Q: The target is a nucleotidyl transferase AbiEii/AbiGii toxin family protein from Glycomyces.

Target sequence: MADARRMTHDGAQLIGLVWRLVREGVFNRDDFVITGSARMLATGHRRRLSDIDIVARGETWRRTVELVRFGQGYTERTAISGAKVVRLCEGMVEVCDHWFMPESDTDELIDRADDIEGLRYMSLQDLKAYKEHLDRPKDRIDLALLERRTRPAAATLPTCALPERGNQLVGV

Starting nanobody, numbered sequentially along the chain: DVQLQESGGGLVQAGGSLRLSCAASGSSITDYGVGWWRQAPGKEREFVARIKRDGKITLADSVKGRFTISIDSAENTLALQMNRLKPEDTAVYYCFAIFNDFYWGQGTQVTVSS

Structure prediction before any mutation:
Amino acid sequence: MADARRMTHDGAQLIGLVWRLVREGVFNRDDFVITGSARMLATGHRRRLSDIDIVARGETWRRTVELVRFGQGYTERTAISGAKVVRLCEGMVEVCDHWFMPESDTDELIDRADDIEGLRYMSLQDLKAYKEHLDRPKDRIDLALLERRTRPAAATLPTCALPERGNQLVGV
Amino acid sequence: DVQLQESGGGLVQAGGSLRLSCAASGSSITDYGVGWWRQAPGKEREFVARIKRDGKITLADSVKGRFTISIDSAENTLALQMNRLKPEDTAVYYCFAIFNDFYWGQGTQVTVSS
Repeated sequence: MADARRMTHDGAQLIGLVWRLVREGVFNRDDFVITGSARMLATGHRRRLSDIDIVARGETWRRTVELVRFGQGYTERTAISGAKVVRLCEGMVEVCDHWFMPESDTDELIDRADDIEGLRYMSLQDLKAYKEHLDRPKDRIDLALLERRTRPAAATLPTCALPERGNQLVGV
Repeated sequence: DVQLQESGGGLVQAGGSLRLSCAASGSSITDYGVGWWRQAPGKEREFVARIKRDGKITLADSVKGRFTISIDSAENTLALQMNRLKPEDTAVYYCFAIFNDFYWGQGTQVTVSS
């Protein structure tokens, strides 16, 4: 039987992985948006998540797919919609080229995102819309949390992680 | 927790009607948000219709006015009445249930000939 529970990770760690992918040239900040409950890391309503969900376009999406060819990620299908996604960073970063909501458009989702400390996060309107649509007990909890005032968590998230090593991509 | 089995798919001419059914077992269907998604060949699975646990109904824009979703609590079934069918409605239709997790049926084929 597959274990359906995921380990949770600190939000700072997850955002640090996104910044690493930006520094390594896999992610272009104009071509992706941090989606899903990860928006609540920036608002301060959550501190930990199982993973961070990305919707990407253009070169960012192509480079993500190419990493799989070179053994630096893997594909799977999501439970929510059956969409094919790429998992990077030991599964902690999930990348798709579209959002699962009806009539969602990737360009519009990215273009109306909120820029918080240099990264694009899903708008609060889009965040609330999908949680209202799914209406799981955890989504109702998140919607209730979003009605509460918090301190801005963006000041506690990394804006730039220390570089580790150079880019290991093959150069495609 | 819940097992879902679709039925009622088939071949129908454009402009016709078809009624899909989804039998739930193992749990009461009213404990879940329930609905339908569909997947045409070579395309992404797309949302069709949903009833939330509080009874609120949501339909995709592409099917509004043509499709009706309902629950029969006595039979523990979900139904999708599809009217004025178009060739673009051709797809495998999946019943789903959602509470903490997603539960999916195996799918039923609907083919609309022009």

A: All structures and outcomes here come from computation rather than laboratory measurement.

Q: What does F99M, in the nanobody's CDR3, do?

A: It ranks worse than the starting design. Phe99 rests against target Pro137, whereas the methionine version cannot be placed reliably on the target. A flat aromatic ring may suit the proline better than a flexible chain does. Phe99 stays.

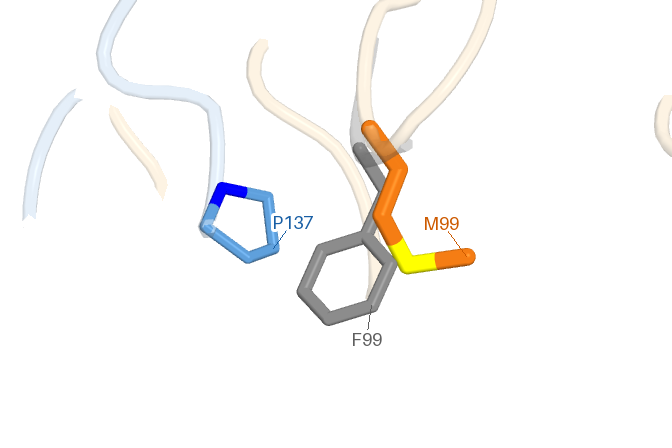
F99M beside target Pro137, with the old side chain in gray, the new one in orange and the target in blue. Throughout, dashed lines are the polar contacts of just the one model drawn; only those that persist from model to model count as bonds in the text.

Q: And F99Y at the same position?

A: Predicted binding is essentially unchanged. Tyrosine lies against target Pro137 as phenylalanine does, and binder Asn100 now meets that proline too. The added hydroxyl seems to offer little, so the starting design remains the current lead.

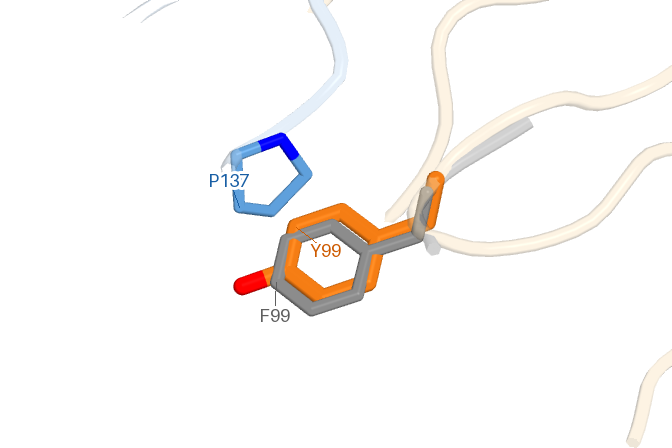
F99Y next to target Pro137.

Q: How does R50H, in CDR2, fare?

A: This design ranks better and becomes the current lead. Arg50 hydrogen-bonds to the backbone of target His133 and Leu134, while the shorter histidine only grazes His133. The contacts do not explain why giving up those bonds is favored.

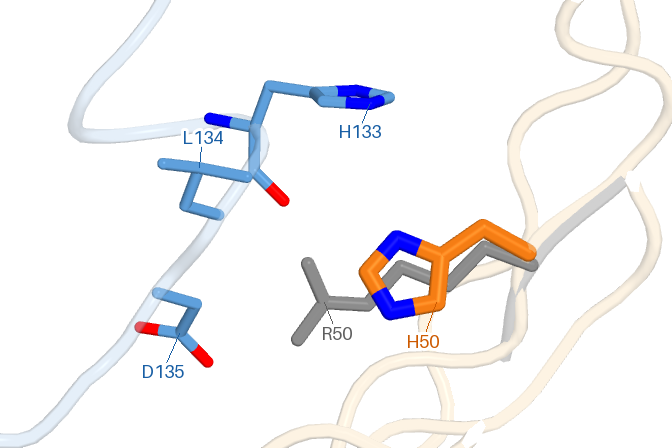
R50H with target His133, Leu134 and Asp135.

Q: What about N100W in CDR3?

A: It is expected to hurt badly and is dropped. Binder Asn100 just brushes target Arg136 and Pro137, and with tryptophan no dependable arrangement of the complex emerges. The large indole may be hard to accommodate there.

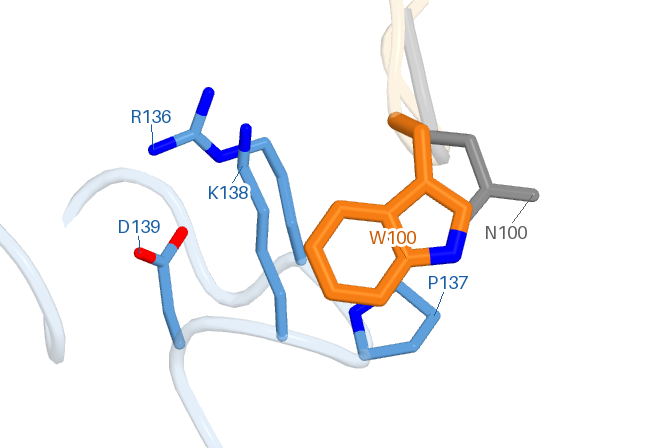
N100W laid onto the earlier design's pose, near target Arg136, Pro137, Lys138 and Asp139.

Q: What happens when D101E and F102G are made together in CDR3?

A: Predicted binding is reduced, so neither is kept. Binder Phe102 nestles against target Ala79, Ile80 and Leu134. Glycine hardly reaches Ala79, although binder Phe96 now meets Ile80. Neither acidic side chain at 101 has a lasting target contact. Lost hydrophobic packing is a plausible cause, but the two mutations are not separated.

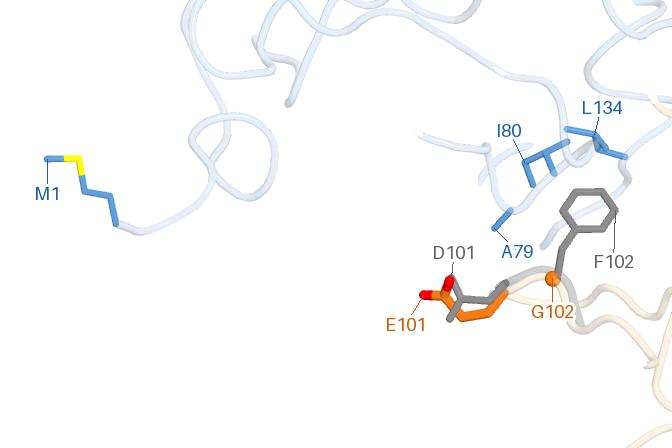
D101E and F102G with target Met1, Ala79, Ile80 and Leu134.

Q: How does K52R, in CDR2, compare with the current lead?

A: It ranks far worse, despite keeping the positive charge. Lys52 hydrogen-bonds to the backbone of target Glu132 and lies along Asp135. Arginine keeps the bond but loses the packing, perhaps because its broad guanidinium group fits less well. Lysine is retained.

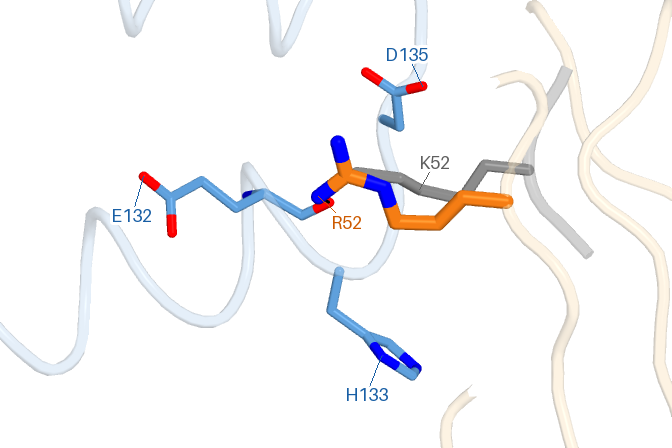
K52R near target Glu132, His133 and Asp135.

Q: What of R53W in CDR2, combined with D101G?

A: The pair sharply reduces predicted binding and is discarded. In the current lead, Arg53 hydrogen-bonds to the backbone of target Asp135, though it sits near the similarly charged target Arg140. Binder Asp101 has no stable partner on the target. The variant's placement is too uncertain to show new contacts, and either mutation could be responsible.

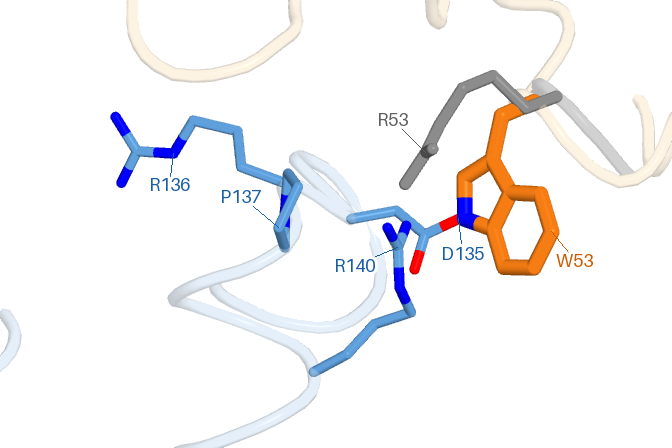
R53W with target Asp135, Arg136, Pro137 and Arg140.

Q: And D101Y alone?

A: That design ranks far worse, so Asp101 stays. The aspartate makes no consistent target contact, yet tyrosine leaves the nanobody without a convincing position on the target. Contacts cannot account for this, but the aspartate may help shape CDR3.

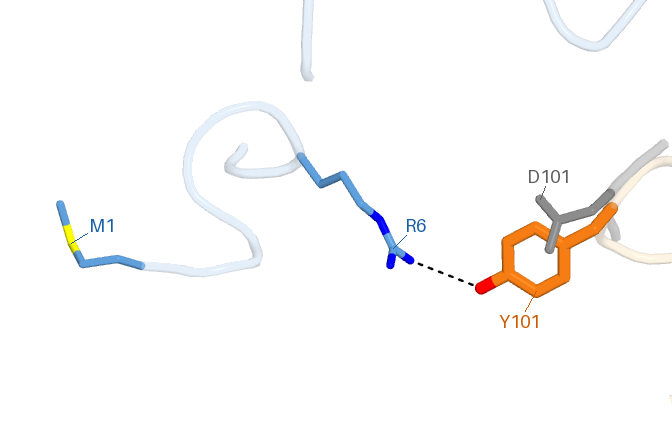
D101Y with target Met1 and Arg6.

Q: What does G33N do in CDR1?

A: Predicted binding is improved, and Asn33 joins His50 in the current lead. Glycine has no regular contact with the target, whereas asparagine hydrogen-bonds to the backbone of target Leu134. Binder Phe102 also gains packing against target Arg136. A short amide seems to have the reach and polarity this stretch of backbone needs.

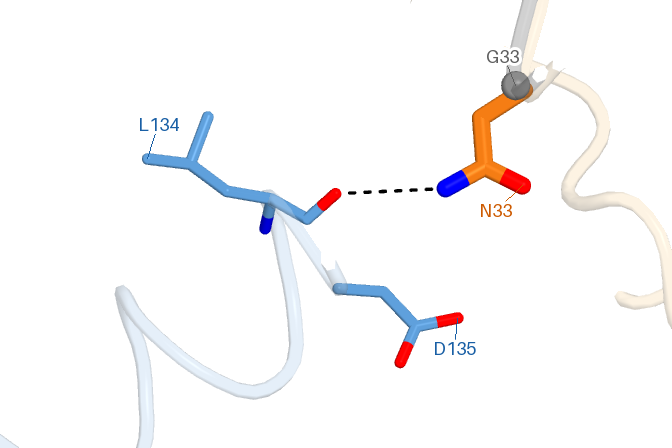
G33N beside target Leu134 and Asp135.

Q: With His50 and Asn33 present, what is the effect of F99Y?

A: The ranking hardly moves. Either ring covers target Pro137, and an added contact between binder Trp37 and target Phe100 brings no evident benefit. The current lead keeps Phe99.

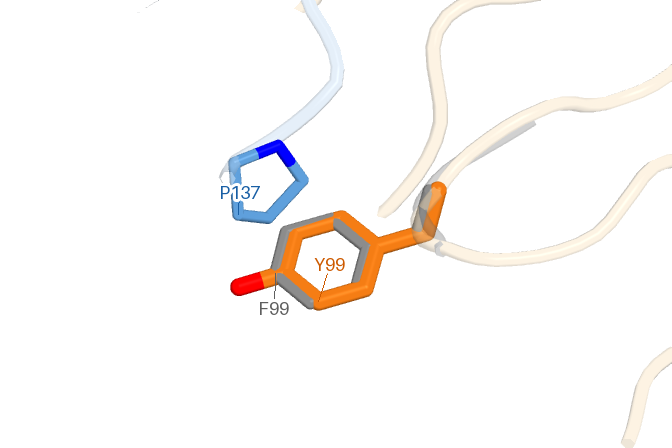
F99Y alongside target Pro137.

Q: How about F102Y?

A: It is expected to hurt a great deal and is not carried forward. Binder Phe102 touches target Ala79, Ile80, Leu134 and Arg136. Tyrosine keeps Ile80 and Arg136, even hydrogen-bonding to the latter, but loses Ala79 and Leu134. Satisfying the hydroxyl may pull the ring off this largely nonpolar patch.

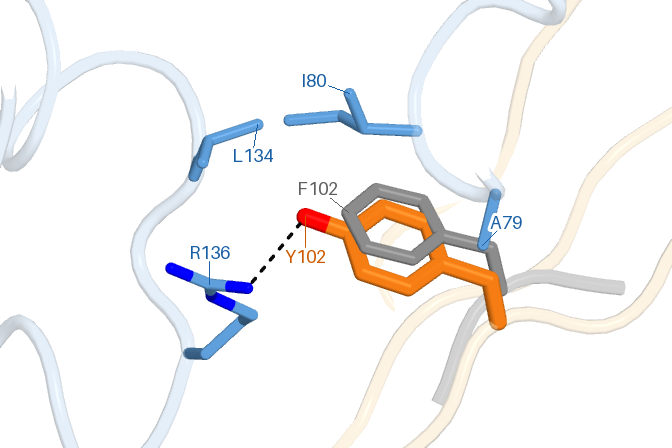
F102Y among target Ala79, Ile80, Leu134 and Arg136.

Q: What comes of I98L with F102M, both in CDR3?

A: This design ranks far better and takes over as the current lead. Ile98 contacts target Arg136, while leucine reaches Leu134 as well. Met102 keeps target Ala79 and Ile80 but gives up Leu134 and Arg136, and binder Trp104 gains contact with target Ser81. The two new side chains may share the surface more comfortably, though neither can be credited alone.

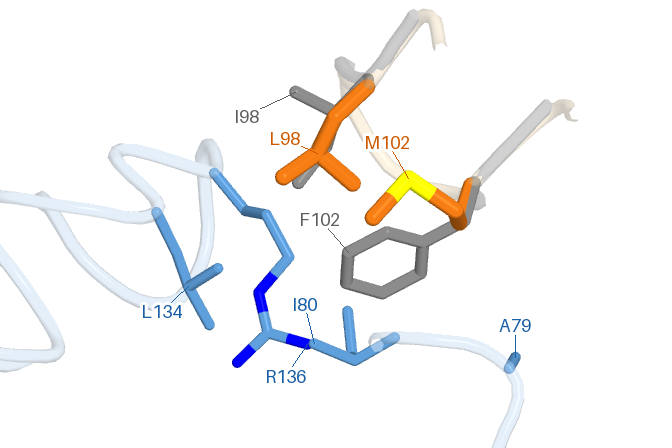
I98L and F102M with target Ala79, Ile80, Leu134 and Arg136.

Q: What if N33G restores the original glycine?

A: Predicted binding is greatly reduced. The hydrogen bond to the backbone of target Leu134 disappears, and glycine supplies nothing in its place. This agrees with G33N and suggests that the bond matters in both backgrounds. Asn33 stays.

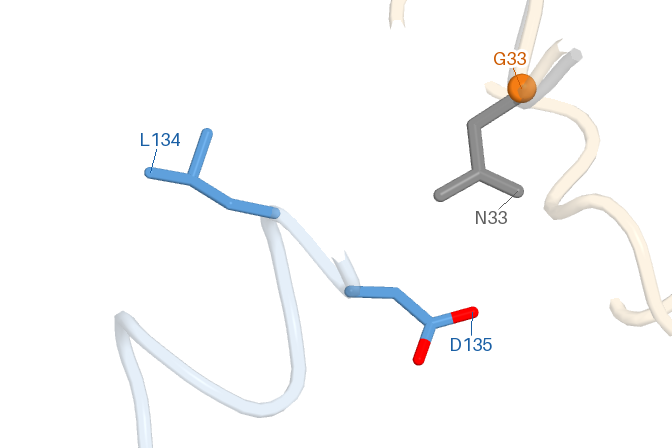
N33G beside target Leu134 and Asp135.

Q: How do R53Q and N100Q do together?

A: They rank far worse, and both are set aside. Gln53 replaces a close approach of like charges with a hydrogen bond to target Arg140, while binder Gln100 rests on target Pro137 as Asn100 does. That looks favorable, so the contacts leave the result unexplained, and neither mutation is isolated.

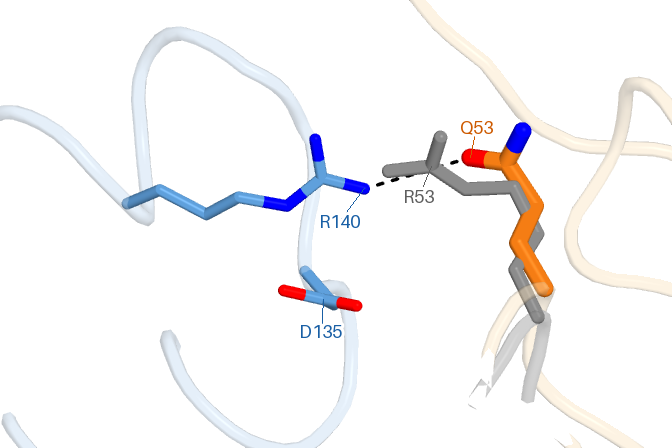
R53Q near target Asp135 and Arg140.

Q: And F99Y, now that Leu98 and Met102 are nearby?

A: Once again, predicted binding is about the same. Both rings sit against target Pro137, which suggests that the ring matters and the hydroxyl is merely tolerated. Phe99 is kept.

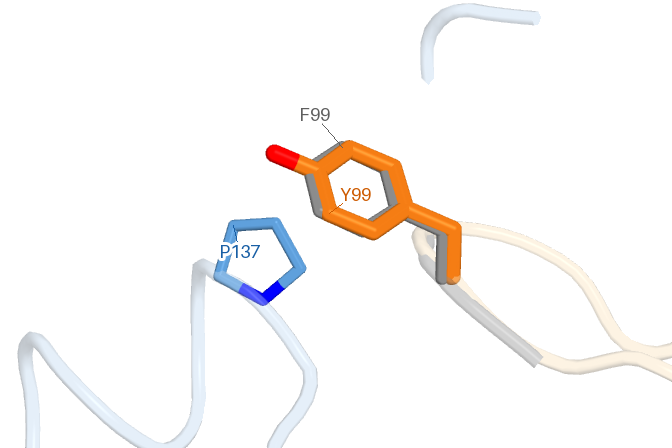
F99Y with target Pro137.

Q: Which design is best overall?

A: The one carrying G33N, R50H, I98L and F102M. It ranks far better than the start, and its interface is predicted with confidence.

Final sequence: DVQLQESGGGLVQAGGSLRLSCAASGSSITDYNVGWWRQAPGKEREFVAHIKRDGKITLADSVKGRFTISIDSAENTLALQMNRLKPEDTAVYYCFALFNDMYWGQGTQVTVSS

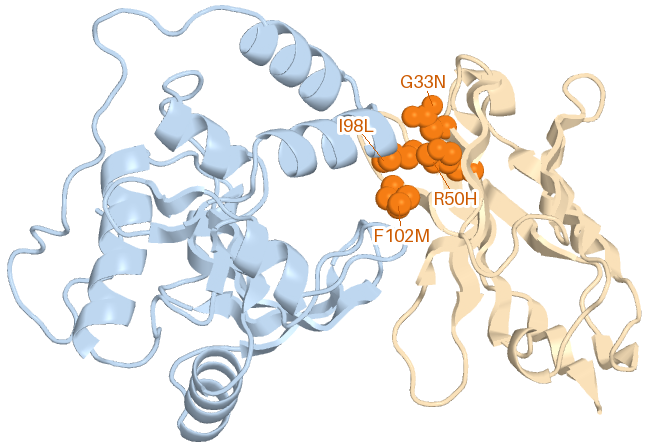
The whole final complex, with the target in pale blue, the binder in pale orange and side chains that differ from the start as orange spheres.

Q: What does this target want from a binder?

A: The predictions favor hydrogen bonds to the target's backbone alongside well-fitted nonpolar packing. Binder Asn33 bonds to target Leu134 and binder Lys52 to target Glu132, while histidine is preferred to arginine at binder position 50, against target His133. In CDR3, they favor Leu98 on target Leu134 and Arg136, paired with Met102 on target Ala79 and Ile80, plus phenylalanine or tyrosine at 99 over target Pro137.

The nanobody's framework also carries the modelled interface, although no mutation tests it. Trp37 and Trp104 meet target Ser81, Phe47 lies on target Pro102 and His133, and Glu44 forms a salt bridge with target Arg77.

In the binder, the predictions disfavor glycine at 33, arginine at 52, methionine at 99, tryptophan at 100 and tyrosine at 101 or 102. Designs that replace Arg53 or put glycine at 102 also rank worse, though each carries a second mutation. An added hydrogen bond is not enough by itself to improve predicted binding, particularly when nonpolar packing is lost along the way.